Sequence changes in a minibinder against excinuclease ABC subunit C

The target was excinuclease ABC subunit C, a bacterial DNA repair protein, from Candidatus Giovannonibacteria; the sequence used may represent a single domain.

Target sequence: MYFVYVLQSQKDGIIHIGSTGNVEKRLLAHNAGKVSYTKHKKPWQLIYREEVRDKHRAFSLERFYKTPQGQSILKKKIESKSQA

The starting design was a helical minibinder of 94 residues: SPDIEKVKKLIEEAKRAKKAGSLDFNKYAKEATNIMDSLISRKGDSVDFDLENQYREALFPLEELLKKGDPSDYKLIYDIIIEILEIAIKILRQ

Here is the predicted structure of the unmutated complex.
């Protein structure tokens, strides 16, 4: 099982989008400072995740969410989930 | 393993380039991504998913930093390159 996940930096509010087989383990790695490109913005908060059954679709969805069109769709998904 | 030793040598070269403040990081980025793409293509489904995923996650910030072209980012660029090469070592040892 694969996930696309979104973290938000509690330091400056920037977003990190990624994919993993284990969201909890990956979040711990980011917050432990083990990832060079996210360590200076820790702590990170998980604000969204989405299950994807195929790894190639997970990679494609991650890249899509990094485009302007994908960002707009992702923002709506995050807002929808937080109001529920 | 000759593949592991080759990657270790490249890690040391990238570390020296980082310490020297070299702006020649595009060469190292290309070498690292060629190694990883070749490993993933060659090994297919035998590559651990989380290792492949960590590589693909690192590609986006690397590409954005290289596109931006700000010389002050060179240390982070080298750090990402070195992390990618360390993932290659882990794949070769799995």
């Amino acid at each position: 099982m694969y996930f696309v996940y979104v973290l938000q930096s509690q330091k400056d509010g920037i977003i990190h989008i990624g994919s993993t087989g284990n969201v909890e383990k990956r979040l711990l790695a980011h917050n432990a400072g083990k990832v060079s490109y996210t360590k200076h913005k820790k702590p990170w908060q998980l604000i969204y995740r989405e299950e994807v059954r195929d790894k190639h679709r997970a990679f494609s969805l991650e890249r899509f969410y990094k485009t302007p069109q994908g960002q707009s769709i992702l923002k709506k998904k995050i807002e929808s989930k937080s109001q529920a | 393993s000759p593949d592991i030793e080759k990657v270790k040598k490249l890690i040391e070269e990238a570390k020296r380039a980082k310490k020297a403040g070299s702006l020649d990081f595009n060469k190292y980025a290309k070498e690292a991504t060629n190694i990883m793409d070749s490993l993933i293509s060659r090994k297919g489904d035998s590559v651990d998913f989380d290792l492949e995923n960590q590589y693909r996650e690192a590609l986006f910030p690397l590409e954005e930093l290289l596109k931006k072209g700000d010389p002050s980012d060179y240390k982070l660029i080298y750090d990402i390159i070195i992390e990618i090469l360390e993932i290659a070592i882990k794949i070769l040892r799995q």

The target's site combined strand residues (Tyr2, Tyr5, His16 to Thr20), helical residues (including Arg26, Lys55, Phe59, Glu62 and Lys66) and a loop carrying Ser36 and Tyr37. The binder approached mainly with its third and fourth helices. All structures and binding changes were computed, and none was checked by measurement. Each step mutated the template, the best design up to then, and was compared with it.

Step 1. With Glu57 to Asp and Ala58 to His, both in helix 3, predicted affinity fell. Glu57 had hydrogen-bonded to the target's Tyr5 and Ser19 backbone and formed a salt bridge with Arg26, while Ala58 lay against Tyr37. No reliable binding arrangement emerged. Aspartate may have been too short, or histidine too bulky.

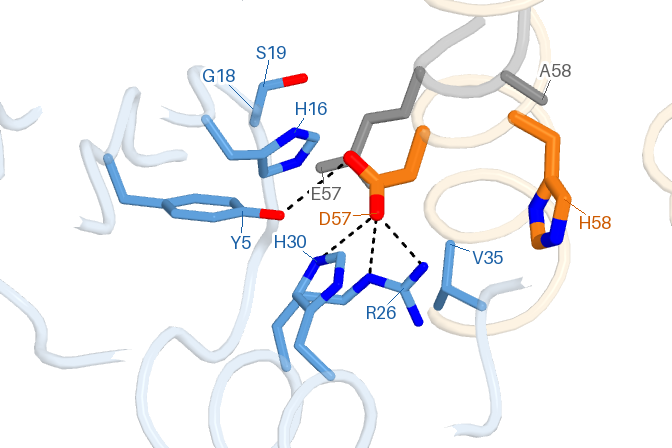
Glu57 to Asp and Ala58 to His near the target's Tyr5, Ser19 and Arg26, with old side chains gray, new ones orange and target residues blue. These views use one predicted model apiece and draw its polar contacts as dashes; the discussion ignores those that don't recur across predictions.

Step 2. Glu52 to Trp with Pro61 to Leu came out behind in the prediction. Glu52 had paired with the target's Lys55 and leaned on Phe59, and Pro61 had rested on Tyr37. The mutant's placement was uncertain, so either the lost charge or the added bulk could have been responsible.

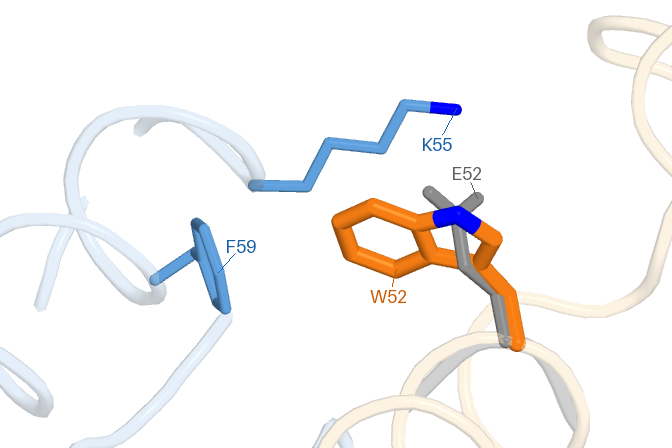
Glu52 to Trp beside the target's Lys55 and Phe59.

Step 3. Ser41 to Arg, Asp45 to Glu and Pro61 to Ala were together favored by the calculation, and the mutant became the template. Position 41 had no lasting target contact in either form, loop residue Glu45 kept the salt bridge to Lys55, and Ala61 still met Tyr37. The binder's Glu57 gained a hydrogen bond to Tyr37, and its Asp79 a salt bridge to Lys39. Replacing proline may have relaxed helix 3, though no mutation was tested alone.

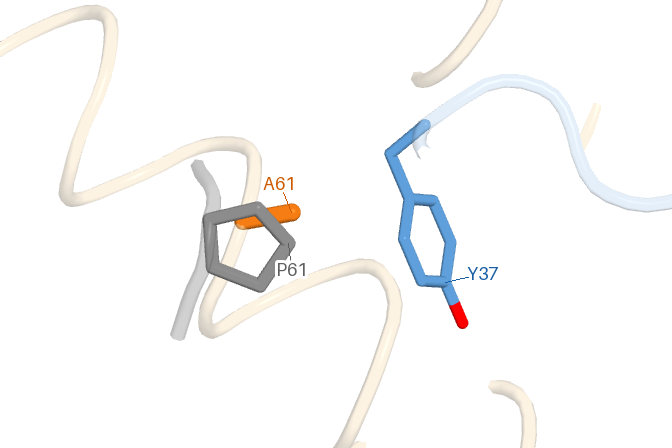
Pro61 to Ala beside the target's Tyr37.

Step 4. Leu76 to Glu and Glu83 to Ala, in helix 4, made the design much less likely to bind, by the model. Leu76 had grazed the target's Ser36 and Tyr37, and Glu83 had hydrogen-bonded to Ser36 and its backbone. Alanine cannot make those bonds, and glutamate put a charge in a nonpolar residue's place. No dependable complex was found.

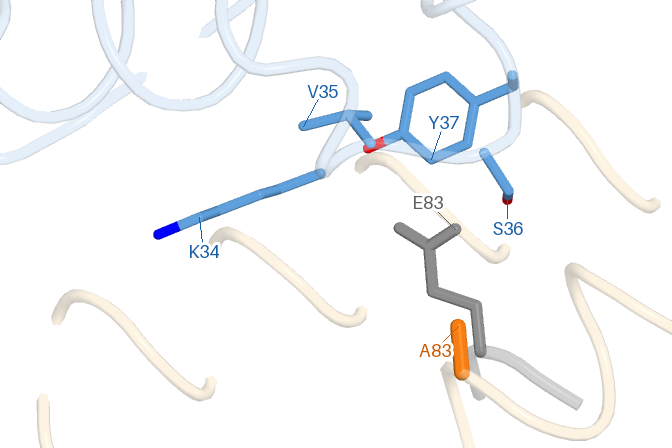
Glu83 to Ala near the target's Ser36 and Tyr37.

Step 5. Phe49 to Trp, Ala58 to Ile and Phe60 to Tyr lowered predicted affinity. Trp49 kept phenylalanine's contacts, including the target's Tyr2, Lys55 and Phe59, and added the target's Ala58. Tyr60 stayed against Lys66. Ile58, however, brushed Val35 instead of Tyr37, and both Glu57's hold on Tyr37 and Asp79's salt bridge disappeared. The larger side chains may have nudged the binder away from that loop.

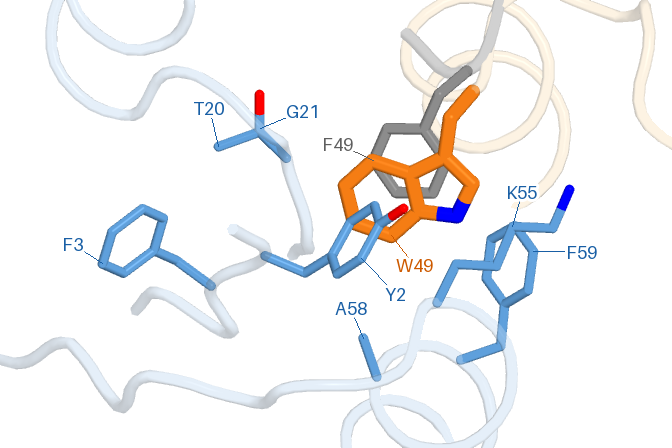
Phe49 to Trp among the target's Tyr2, Thr20, Lys55 and Phe59.

Step 6. Ala58 to Leu, alone, was strongly disfavored by the calculation. Alanine had only just reached the target's Tyr37, and with leucine the binder could not be placed with confidence. That light contact probably marked a tight space with little room to fill.

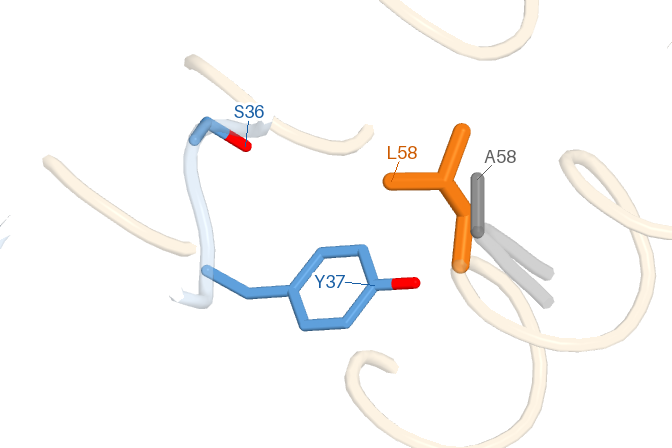
Ala58 to Leu beside the target's Ser36 and Tyr37.

Step 7. After Phe49 to Glu and Gln54 to Leu, predicted affinity fell sharply. Phe49 had nestled between the target's Tyr2, Thr20 and Phe59, and Gln54 had lain along Arg26. No trustworthy structure resulted. Burying a carboxylate in place of an aromatic ring is a plausible cause, although leucine may have contributed.

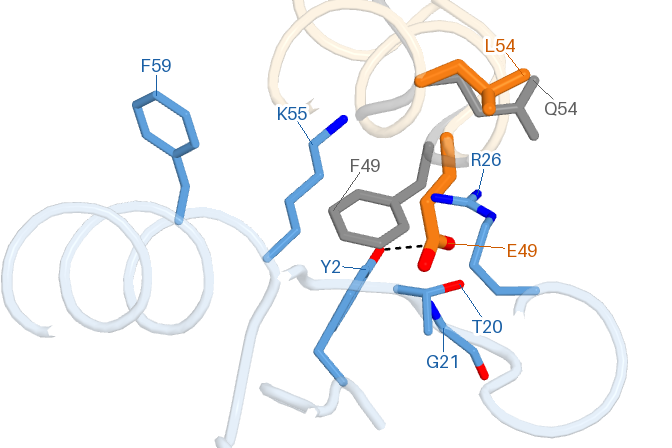
Phe49 to Glu and Gln54 to Leu near the target's Tyr2, Arg26 and Phe59.

Step 8. Glu57 to Asp with Ala58 to Ile came out far behind in the prediction. The template's Glu57 linked the target's Tyr5, Ser19, Arg26 and Tyr37, next to Ala58's light touch on Tyr37. The mutant had no well-defined placement. Since Ile58 had still allowed one in step 5, suspicion fell partly on aspartate's shorter reach.

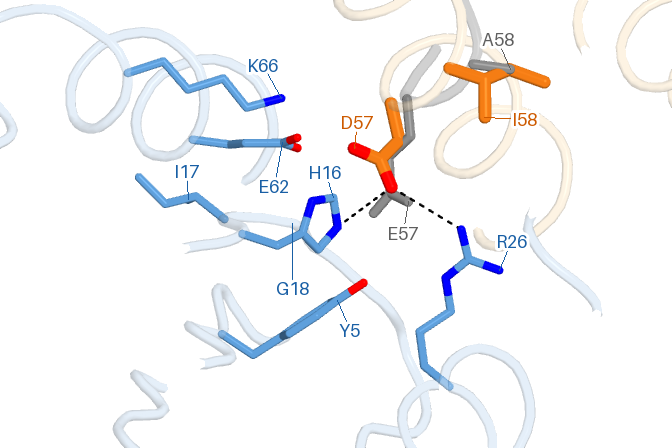
Glu57 to Asp and Ala58 to Ile near the target's Tyr5, His16 and Arg26.

Step 9. Asn53 to Glu raised predicted affinity and was carried forward. Glutamate kept the hydrogen bond to the target's Ser19 backbone and the packing against Ser19 and Phe59, but lost the bond to the serine side chain and sat near the like-charged Glu62. The binder's Asp50 gained packing against Thr20, while Glu57 lost its bond to Ser19 and Asp79 its salt bridge. These contacts did not explain the gain.

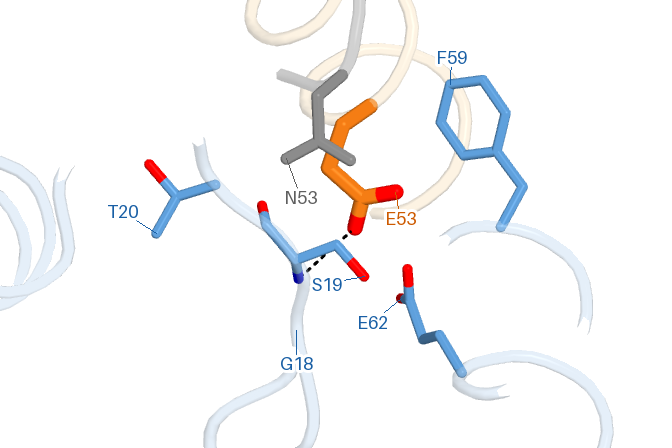
Asn53 to Glu near the target's Ser19, Phe59 and Glu62.

Step 10. Asp24 to Gly left predicted affinity essentially unchanged, and the template was kept. Neither residue at this binder loop position made steady contact with the target.

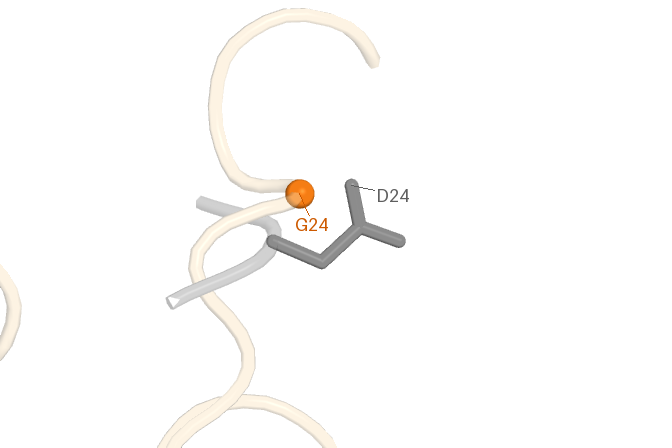
Asp24 to Gly, with no target residue close enough to draw.

Step 11. The design bearing Glu53 to Tyr and Glu83 to Met was less likely to bind, by the model. It docked differently: position 53 left the target's Ser19 and Phe59 for Arg57, Ser60 and Leu61, and position 83 left Ser36 for Phe64, Thr67 and Gln69. Exchanging hydrogen-bonding carboxylates for more hydrophobic groups apparently unsettled the original fit.

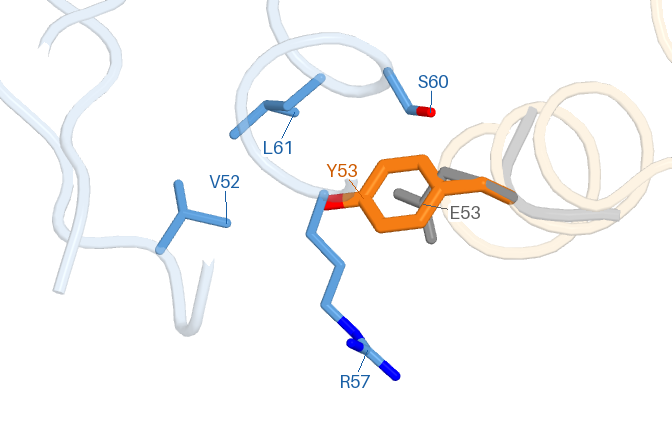
Glu53 to Tyr near the target's Arg57, Ser60 and Leu61, with the old binder laid onto the new pose.

Step 12. Glu52 to Asp plus Glu57 to Arg was heavily disfavored by the calculation. Glu52 had lain against the target's Phe59, while Glu57 had engaged Arg26 and Tyr37. The model settled on no convincing complex. Reversing the charge at position 57 would turn attraction to Arg26 into repulsion, the likelier of the two causes.

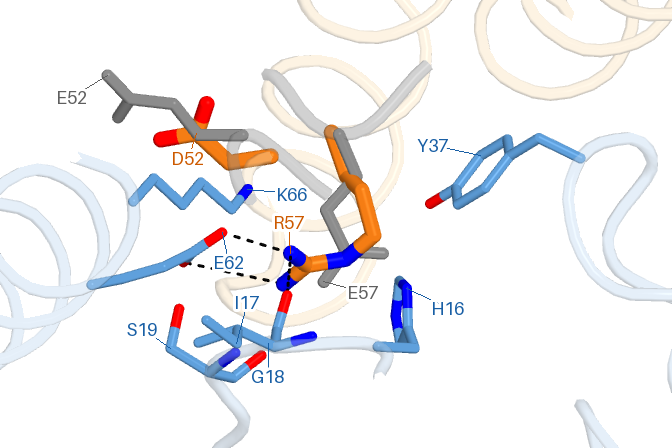
Glu57 to Arg and Glu52 to Asp, with the target's His16, Tyr37 and Glu62.

Step 13. Glu53 to Gln, Arg56 to Leu and Glu83 to Pro brought a steep fall in predicted affinity. Glu53 and Arg56 had both contacted the target's Phe59, and Glu83 had held Ser36. The new arrangement was unresolved. Proline could have both removed the Ser36 bonds and distorted helix 4, but its effect was not isolated.

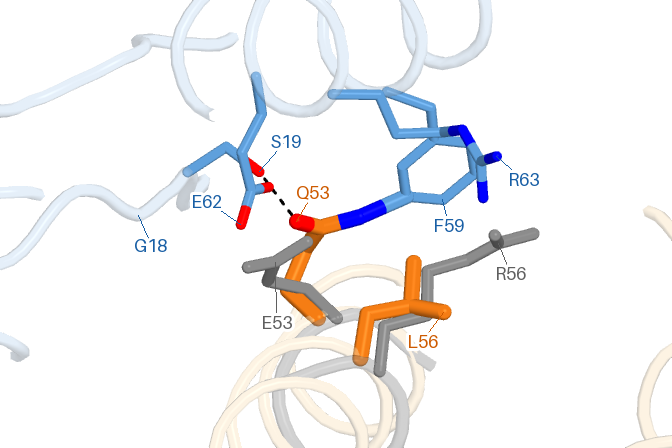
Glu53 to Gln and Arg56 to Leu near the target's Ser19, Phe59 and Arg63.

Step 14. Phe49 to Leu put the design far behind in the prediction. Leucine still touched the target's Tyr2 and Lys55 but lost Ser19, Thr20, Ala58 and Phe59. The binder's Asp50 also let go of Thr20 and Gly21, and new salt bridges to Lys25 and Lys55 did not compensate. Hydrophobicity alone seemed insufficient without the broad, flat ring.

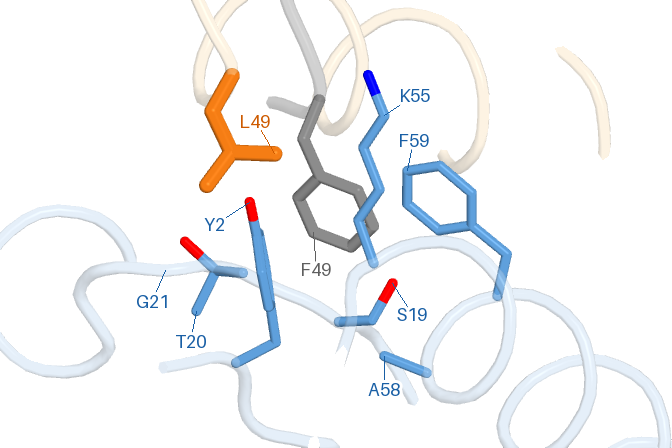
Phe49 to Leu among the target's Tyr2, Thr20, Lys55 and Phe59.

Step 15. Lys9 to Arg came out about level in the prediction and was not adopted. This helix 1 position kept its positive charge and had no persistent target contact before or after.

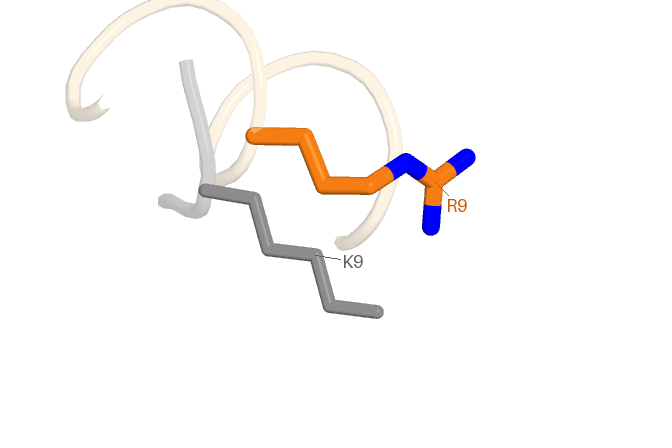
Lys9 to Arg, with no target residue within drawing range.

Step 16. With Arg42 to Glu and Glu53 to Gly, predicted affinity rose greatly, and both were kept. Position 42, in helix 2, made no steady target contact either way. Gly53 gave up the hydrogen bond to the target's Ser19 and only skimmed Ser19 and Phe59, but no longer put a negative charge near Glu62. The binder's Glu57 regained Tyr5, bonded to His16 and escaped its own repulsion with Glu62. Glycine may have let helix 3 settle more favorably, though a contribution from Glu42 could not be excluded.

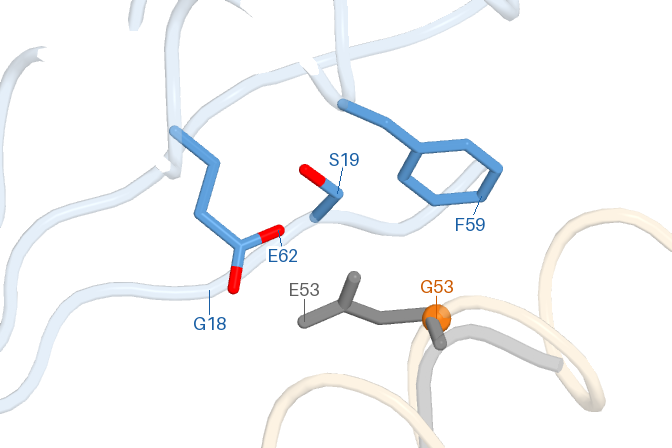
Glu53 to Gly near the target's Ser19, Phe59 and Glu62.

The best design came from step 16 and combined Ser41 to Arg, Arg42 to Glu, Asp45 to Glu, Asn53 to Gly and Pro61 to Ala. It was far ahead of the start in predicted affinity, with a confidently modelled interface.

Final sequence: SPDIEKVKKLIEEAKRAKKAGSLDFNKYAKEATNIMDSLIREKGESVDFDLEGQYREALFALEELLKKGDPSDYKLIYDIIIEILEIAIKILRQ

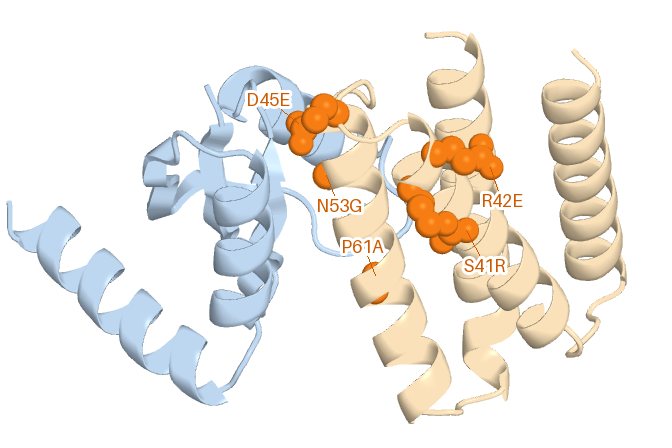
The final complex, with the target pale blue, the binder pale orange and side chains that differ from the start as orange spheres.

Against this target, the predictions favored a binder anchored by phenylalanine at position 49, against the target's Tyr2 and Phe59, and glutamate at 57, reaching Tyr5, His16, Ser19, Arg26 and Tyr37. The preferred design also had small residues along helix 3: glycine at 53, and alanines at 58 and 61 beside Tyr37. Its acidic Glu45, Asp50 and Glu83 held the target's Lys55, Thr20 and Ser36, respectively, while Leu76 and Ile80 covered the Ser36 and Tyr37 loop. The clearest things to avoid, by the calculation, were leucine at 49 and bulk at 58. Shortening or reversing the charge of Glu57 and replacing Glu83 were also disfavored, although always in combination with other mutations.